The starting design was a 73-residue minibinder directed at a NUDIX domain-containing protein from Anaerolineae.

Target sequence: MTAVLDKVTAFITRQQRGHTELLLLRHPFAGNQIPAGTVEPGEALETAVLREATEETGLTQLSPPIRLGQHEETLPPKQRVILTTAPVYARPDTSSFHWATLRRGITVAAQRQADGFTQVEYIEHDQLPDPHFITYRILGWVPDETVTAVRRRTFFHLTCTHPTPASWQTTSDNHTFTLFWAALDDLPPIIPPQNKWLQFLSET

Starting binder sequence: GYLIIGESGYRRTREEAAEITAAPAAALREHIARTFREKGVTAERKRLLKEDASVFDPDIQRELEALIDSYPQ

Predicted structure:
Amino acid sequence: MTAVLDKVTAFITRQQRGHTELLLLRHPFAGNQIPAGTVEPGEALETAVLREATEETGLTQLSPPIRLGQHEETLPPKQRVILTTAPVYARPDTSSFHWATLRRGITVAAQRQADGFTQVEYIEHDQLPDPHFITYRILGWVPDETVTAVRRRTFFHLTCTHPTPASWQTTSDNHTFTLFWAALDDLPPIIPPQNKWLQFLSET
Amino acid sequence: GYLIIGESGYRRTREEAAEITAAPAAALREHIARTFREKGVTAERKRLLKEDASVFDPDIQRELEALIDSYPQ
Repeated sequence: MTAVLDKVTAFITRQQRGHTELLLLRHPFAGNQIPAGTVEPGEALETAVLREATEETGLTQLSPPIRLGQHEETLPPKQRVILTTAPVYARPDTSSFHWATLRRGITVAAQRQADGFTQVEYIEHDQLPDPHFITYRILGWVPDETVTAVRRRTFFHLTCTHPTPASWQTTSDNHTFTLFWAALDDLPPIIPPQNKWLQFLSET
Repeated sequence: GYLIIGESGYRRTREEAAEITAAPAAALREHIARTFREKGVTAERKRLLKEDASVFDPDIQRELEALIDSYPQ
């Protein structure tokens, strides 16, 4: 039986002068995004989506989430997601040197397998818009059971009825995001594949 | 931990990256010194530590292997 990593997505809406607006996150390089996050072990999906929404947006008074639907996918052949936060070993052997930790929910490249371990690679590039300079790379071995190819995402609708600024910023884990409301009938571009998630909102 | 936006991680500046990418090599250098201090210098320990170093980029790997070889048995 293949273990599944659960993710949640929050469609947060408000009514503004007779129009429905959707709350989006703007990253200056990555583009417009929908609030989302990883479900923790043993956490109920509704609890997870409220926690993630609050953490990413700063909003603390949101409606109980309404479940809209769910989608399960198998990742491409050389991609895996970290199921269990784990140290990354220099050799396919727990007695070898380790330093970095890869957290649950992070997507990695899977390269080789040996001795019950998968060799994984996590790469970051710089924040500049032109050529992609690698700024961080972790290469090493994790036990095979640390990773999965199956990810499942559950979509929720939440409502914000209290006043907010038109736009504001949040900071989480030393990262800053700009929150803004967009008219649901005139949304700005949303990065793929998140743009396809909107079908779950329209089908309700 | 990192804030993950969608399916990808947050990108670092070059300055942040320079500080972070030095740390795992420095940690292995300290691990080498501690291992030899506590358990002694043997050919087998050198071999295993060189295997640990093999996941680093070639220039860093060479420096680590030279360090390992510098310890007298």

The binder lay against the target with a long N-terminal loop and two helices. In the loop, Leu3 and Tyr10 packed on the target's Phe177 and His175, while Arg11 and Arg12 engaged the target's stretch from Glu124 to Gln127. Helix 1 ran past the target's aromatic residues Phe133, Tyr136, Trp99 and Phe97. Helix 2 met the target's Ala90, Arg91 and Phe97, and its Asp52 formed a salt bridge with that arginine. All structures and outcomes here come from a structure prediction model, not from measurement, and real binding may differ.

## Variant 1: positions 5 and 48

Ile5Gln with Leu48Gln was predicted to bind more weakly than the starting design. Ile5, in the loop, had made no steady contact, while Leu48 in helix 2 had packed on the target's Arg91. The model could not place the variant reliably, so the contacts offered no explanation, and the starting design remained the current lead.

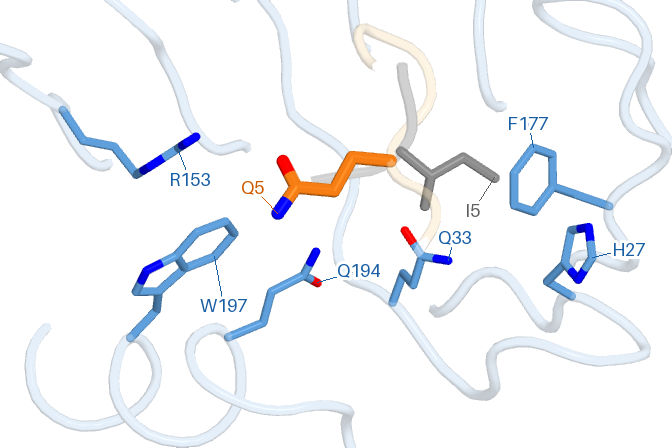
Ile5Gln near the target's His27, Gln33 and Phe177, with the old side chain in gray, the new one in orange and target residues in blue. The close-ups each come from a single predicted structure, whose polar contacts are dashed; some don't hold up in repeat predictions, and the text doesn't count them.

## Variant 2: positions 24 and 27

Pro24Gln and Ala27Lys, both in helix 1, were predicted to boost binding greatly. Pro24 had simply rested on the target's Trp99; Gln24 kept that packing and added hydrogen bonds to the Trp99 backbone and to the target's Tyr136. Ala27 had touched the target's Phe97 and Trp99, whereas Lys27 lay against Phe97 alone. The pose shifted, bringing the binder's Arg12 into a backbone hydrogen bond with the target's Glu124.

Glutamine's amide can satisfy polar groups among aromatic rings, and removing a proline may also have steadied the helix, though neither substitution was tested alone. This variant became the current lead.

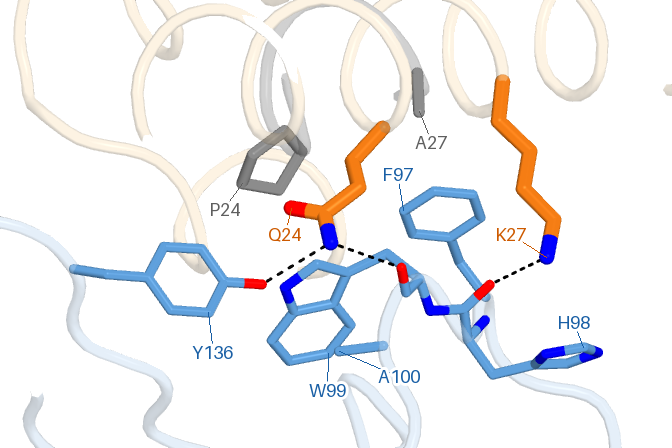
Pro24Gln and Ala27Lys beside the target's Phe97, Trp99 and Tyr136.

## Variant 3: positions 11 and 28

Combining Arg11Lys with Leu28Lys gave a variant predicted to bind more weakly than the current lead. Arg11 had hydrogen-bonded to the target's Asp126 and Gln127; Lys11 instead packed on the target's Glu124 and made a backbone hydrogen bond to its His175. Lys28 still met the target's Phe97, but perhaps covered the ring less well than branched, nonpolar leucine. The binder's Leu48 also lost touch with the target's Arg91. Neither substitution was kept.

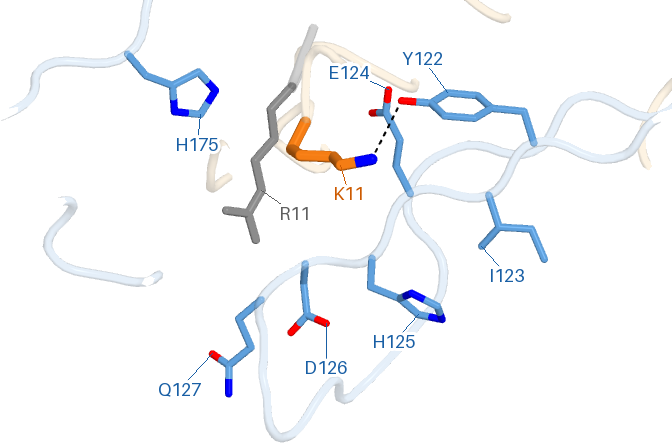
Arg11Lys near the target's Glu124, Asp126, Gln127 and His175.

## Variant 4: positions 2 and 7

The loop substitutions Tyr2Leu and Glu7Tyr were predicted to diminish binding sharply. Tyr2 had packed on the target's Pro131, but in the shifted pose Leu2 only grazed other residues. Glu7 had formed salt bridges with the target's Arg151 and Arg153, and uncharged Tyr7 found no steady partner. Losing the ring against proline together with the charge pairing may have loosened the loop. The pair was discarded.

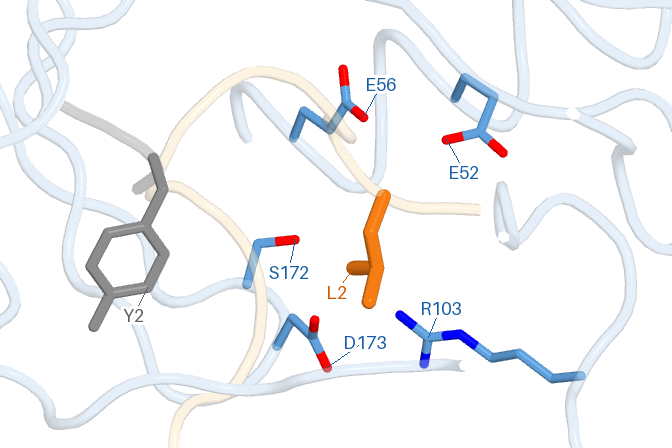
Tyr2Leu with the target's Glu56, Arg103, Ser172 and Asp173, the old binder laid onto the new pose.

## Variant 5: positions 13 and 27

With Thr13His and Lys27Trp, the binder was predicted to bind much more weakly. Thr13 had only brushed the target's Gln127, and His13 made no lasting contact. Trp27 packed on the target's Phe97, as lysine had, and also on its His98, but the binder adopted a different pose. The rigid indole may have been too bulky for the earlier arrangement. The current lead stood.

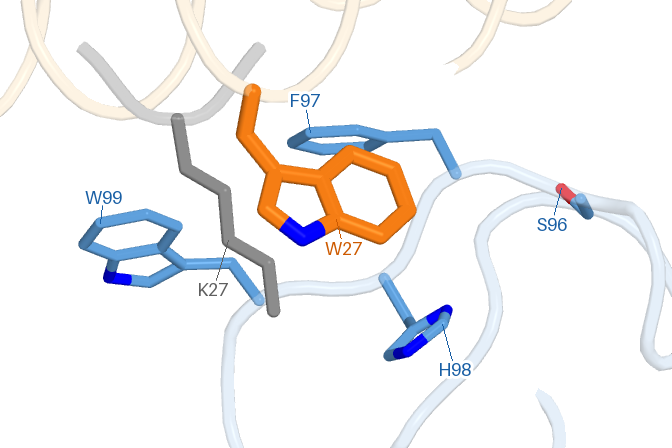
Lys27Trp beside the target's Phe97, His98 and Trp99.

## Variant 6: positions 14 and 48

Arg14Lys and Leu48Phe left predicted binding about the same. Arg14 in helix 1 had packed on the target's Phe133, whereas Lys14 merely skimmed its Thr135. Phe48 largely lost leucine's contact with the target's Arg91. New interactions may have compensated: the binder's Glu51 formed a salt bridge with Arg91, and its Lys27 hydrogen-bonded to the target's His98. The variant was not adopted.

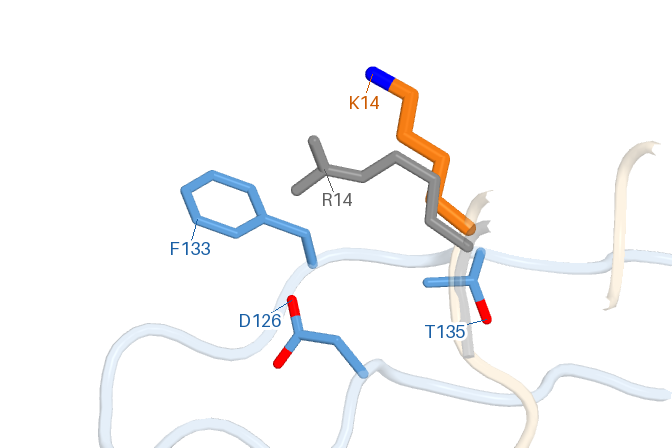
Arg14Lys near the target's Asp126, Phe133 and Thr135.

## Variant 7: positions 7 and 52

No appreciable change in binding was predicted for Glu7Asn with Asp52Glu. Asn7 gave up the salt bridges to the target's Arg151 and Arg153 and rested on its Asp173. Glu52 preserved aspartate's salt bridge to the target's Arg91 and its packing on Ala90 and Phe97, and also hydrogen-bonded to the Phe97 backbone. Either acid therefore seemed to fit at position 52, and the charge at position 7 appeared dispensable in this pairing. The current lead was retained.

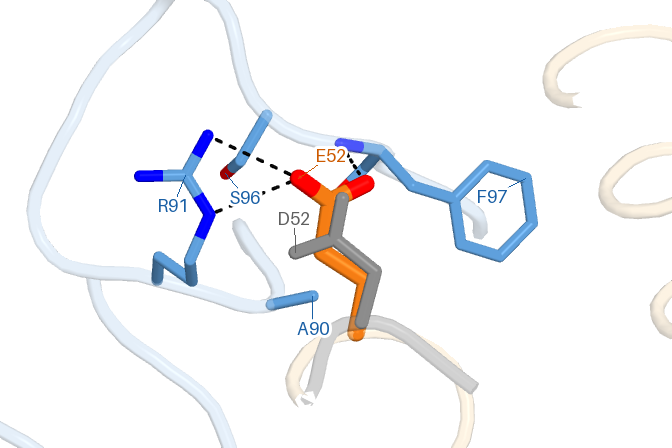
Asp52Glu among the target's Ala90, Arg91, Ser96 and Phe97.

## Variant 8: positions 11 and 31

The variant carrying Arg11Leu and His31Phe was predicted to bind more tightly. Leu11 abandoned arginine's hydrogen bonds to the target's Asp126 and Gln127 but still packed on its His175. Phe31 in helix 1 lay on the target's Phe97, as histidine had. A wholly nonpolar ring probably suited that partner better, and the lost hydrogen bonds were evidently not essential, although the gain could not be divided between the substitutions. Both were carried forward in the new current lead.

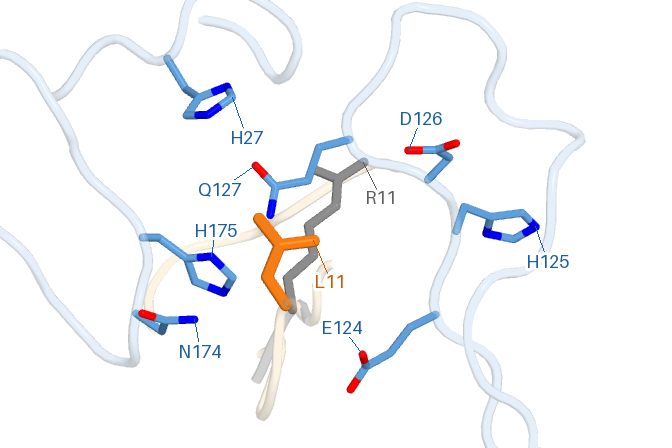
Arg11Leu near the target's Asp126, Gln127 and His175.

## Variant 9: positions 4 and 7

Ile4Arg with Glu7Asp was predicted to bind about as tightly as the current lead. Ile4 had made only glancing contacts, whereas Arg4 packed on the target's Ile191 and hydrogen-bonded to the backbone of its Pro192. In this lead Glu7 paired with the target's Lys7 and Arg153, and the shorter Asp7 did likewise. The added contacts brought no clear benefit, and neither substitution was kept.

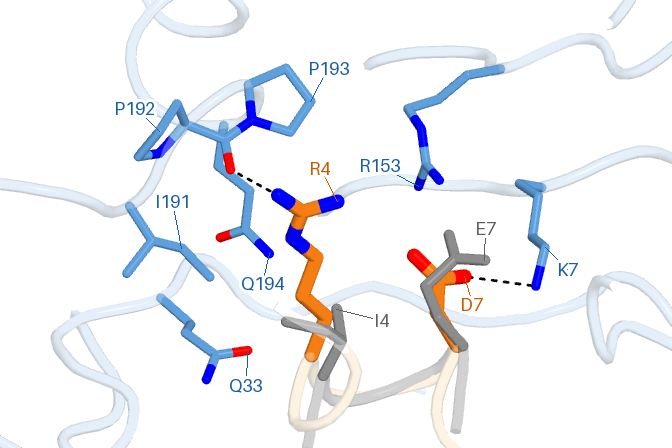
Glu7Asp and Ile4Arg with the target's Lys7, Arg153, Ile191 and Pro192.

## Variant 10: positions 14 and 48

Introducing Arg14Tyr and Leu48Tyr was predicted to diminish binding. Arg14 had both packed on the target's Phe133 and formed a salt bridge with its Asp126. Tyr14 packed on the target's Phe133 and Thr135 but could not supply the charge, a possible source of the loss. Tyr48 remained on the target's Arg91, as leucine had. The variant was set aside.

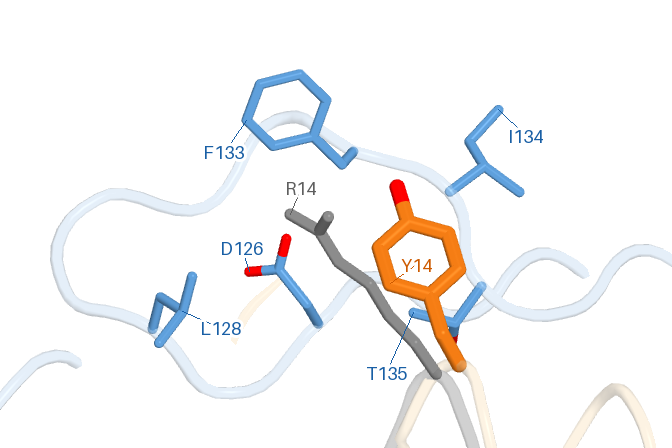
Arg14Tyr beside the target's Asp126, Phe133 and Thr135.

## Variant 11: positions 48 and 52

Much weaker binding was predicted for Leu48Ala with Asp52Lys, both in helix 2. Leu48 had packed on the target's Arg91, while Asp52 had paired with that arginine and hydrogen-bonded to the backbone of the target's Phe97. No dependable pose emerged for the variant. Lysine would probably repel Arg91, and alanine would offer it little surface, but their separate effects were unknown. The current lead was unchanged.

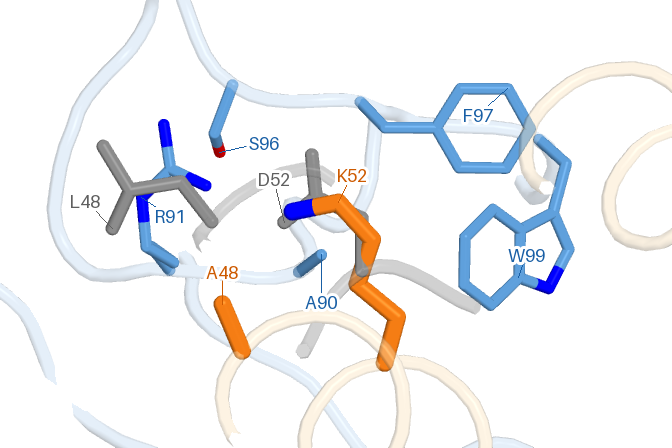
Asp52Lys and Leu48Ala near the target's Ala90, Arg91 and Phe97.

## Variant 12: positions 8 and 31

Ser8Gly together with Phe31Ala was predicted to bind more weakly. Ser8 had scarcely met the target, whereas Gly8 made a backbone hydrogen bond to the target's Arg103, on which the binder's Tyr10 now packed. Ala31, however, no longer reached the target's Phe97. The loss of ring packing, perhaps with added loop flexibility from glycine, seemed to outweigh the new contacts, and the pair was dropped.

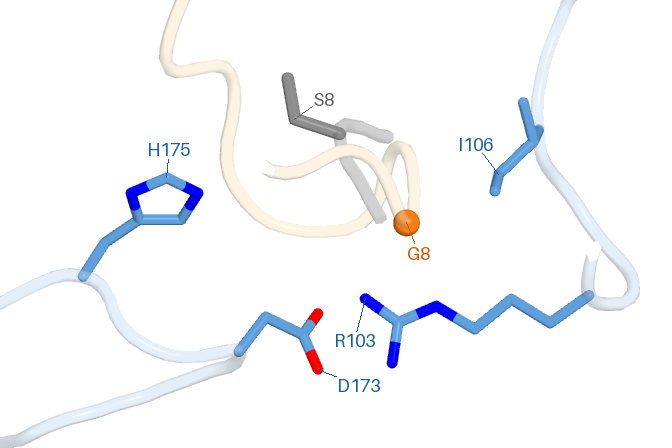
Ser8Gly near the target's Arg103, Ile106 and Asp173.

## Variant 13: positions 31 and 56

Phe31Thr and Phe56Tyr were predicted to diminish binding severely. Both phenylalanines had packed on the target's Phe97. The smaller Thr31 still touched it, but Tyr56, in the loop after helix 2, moved to the target's Trp99. The binder's Gln24 lost its hydrogen bond to the Trp99 backbone, and its Arg12 lost packing and a backbone hydrogen bond to the target's Glu124. Disturbing the aromatic cluster may thus have unsettled the wider interface. Neither substitution was carried forward.

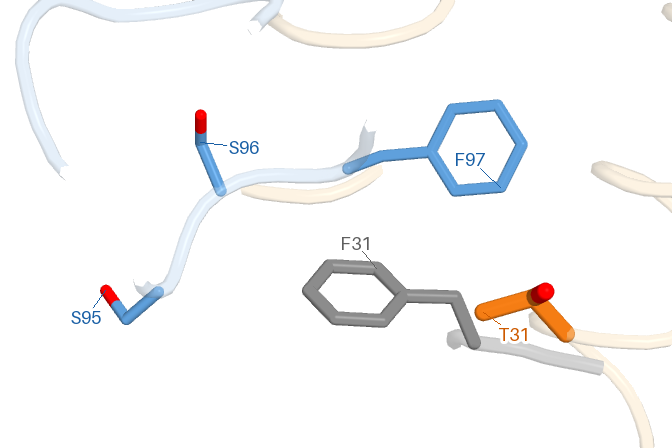
Phe31Thr beside the target's Ser95, Ser96 and Phe97.

## Variant 14: positions 10 and 21

Predicted binding was essentially unchanged by Tyr10Val and Thr21Val. Both original residues had made only marginal contacts in the current lead. Val10 packed on the target's Asp173 and Asn174, and Val21 in helix 1 packed on its Tyr136. These small additions of nonpolar surface apparently mattered little, and the current lead was kept.

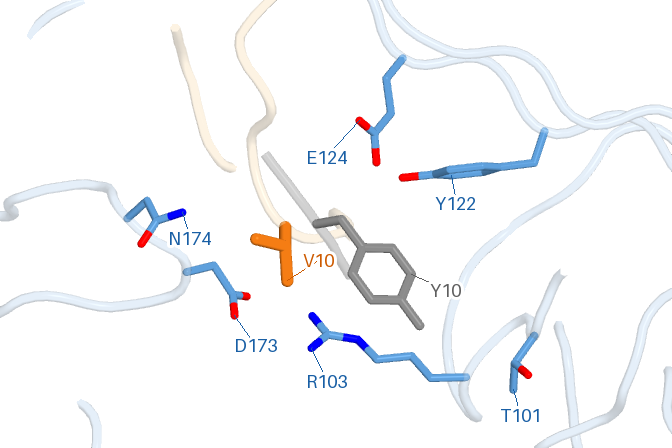
Tyr10Val near the target's Arg103, Tyr122, Asp173 and Asn174.

## Variant 15: positions 27 and 51

Lys27Arg with Glu51Thr was predicted to bind neither more tightly nor more weakly. Arg27 kept lysine's packing on the target's Phe97, extended it to Trp99, and hydrogen-bonded to the target's backbone at His98 and Trp99. Thr51 in helix 2 packed on the target's Arg91, as glutamate had. Another long, basic side chain thus seemed acceptable at position 27, but the variant did not replace the current lead.

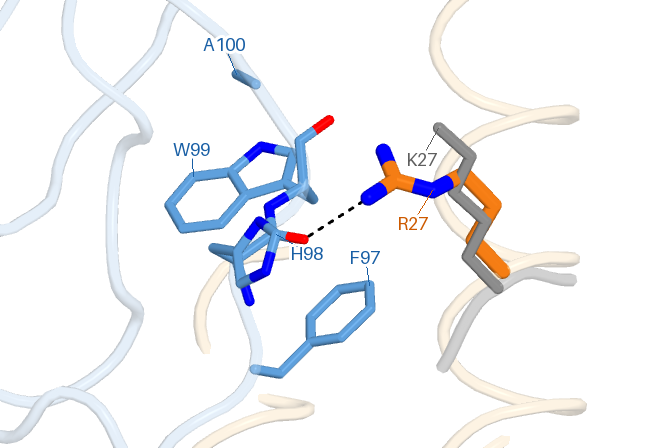
Lys27Arg beside the target's Phe97, His98 and Trp99.

## Variant 16: positions 27 and 51

The combination of Lys27Val and Glu51Met was predicted to diminish binding. Val27 still packed on the target's Phe97 and Met51 on its Arg91, so the contacts did not explain the decline. Valine is shorter than lysine and less favorable in a helix, which may have contributed. Both substitutions were rejected.

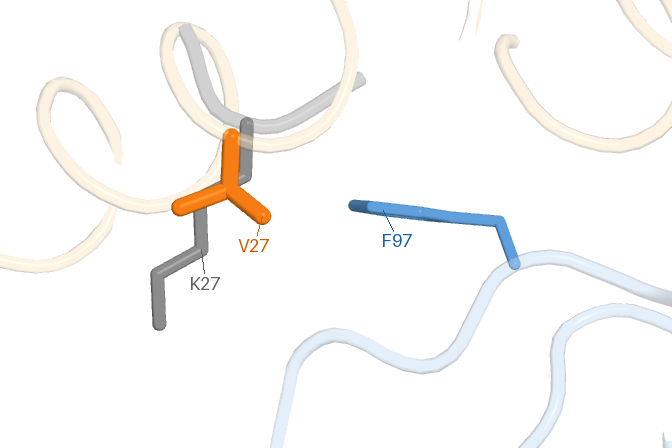
Lys27Val against the target's Phe97.

## Variant 17: positions 7 and 31

A binder with Glu7Asp and Phe31Tyr was predicted to bind far more weakly. Asp7 maintained the salt bridges to the target's Lys7 and Arg153, and Tyr31 still packed on the target's Phe97, so the contacts revealed no cause. Because Asp7 had been tolerated in variant 9, suspicion fell on the tyrosine hydroxyl, which may have been poorly accommodated in the aromatic cluster. The current lead stood.

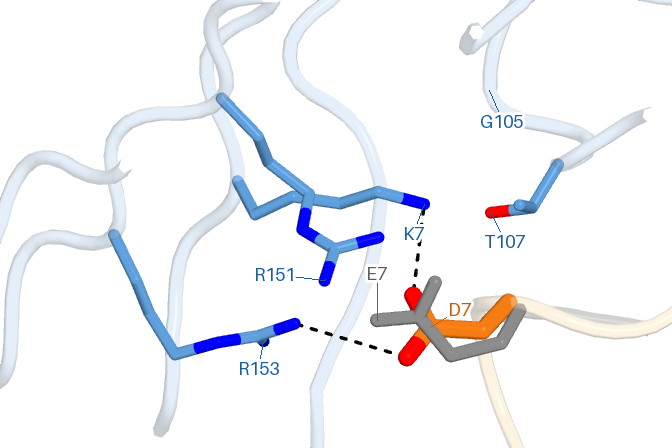
Glu7Asp near the target's Lys7, Arg151 and Arg153.

## The resulting design

The best design was variant 8, which carried Arg11Leu, Pro24Gln, Ala27Lys and His31Phe. It was predicted to bind far more tightly than the starting design, with a confidently modelled interface.

Final binder sequence: GYLIIGESGYLRTREEAAEITAAQAAKLREFIARTFREKGVTAERKRLLKEDASVFDPDIQRELEALIDSYPQ

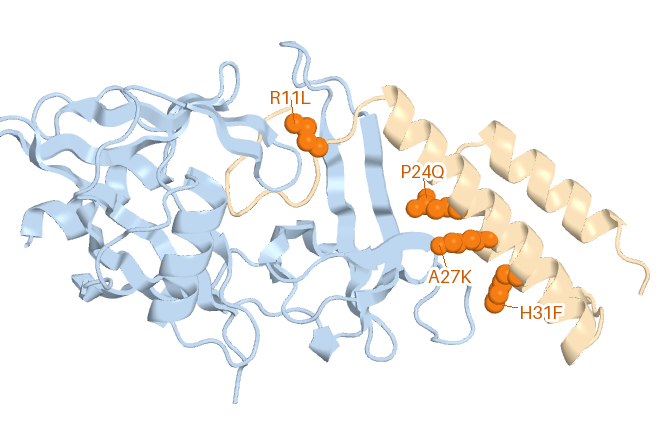
The whole final complex, with the target in pale blue, the binder in pale orange and the side chains that differ from the start as orange spheres.

Because substitutions came in pairs, preferences at single positions remained inferences. The predictions favored nonpolar cover for the target's Phe97, supplied by the binder's Leu28, Phe31 and Phe56. Beside this cluster, they favored glutamine at position 24, hydrogen-bonding to the target's Trp99 and Tyr136, and lysine or arginine at position 27. The target's Arg91 was best served by an acid at binder position 52, with Leu48 packed alongside.

Elsewhere, the favored design paired the binder's Arg12 and Arg14 with the target's Glu124 and Asp126, set Leu11 on the target's His175, and rested Tyr2 on the target's Pro131. Binder position 7 accepted an acid facing the target's Lys7 and Arg153, though asparagine was also tolerated.

The predictions argued against variants with alanine, threonine or tyrosine at binder position 31, tryptophan or valine at 27, or lysine at 28 or 52. Extra contacts at the margins gave no clear predicted gain, so the priority they suggested was to preserve the packing around the target's Phe97 and the polar pairings that flanked it.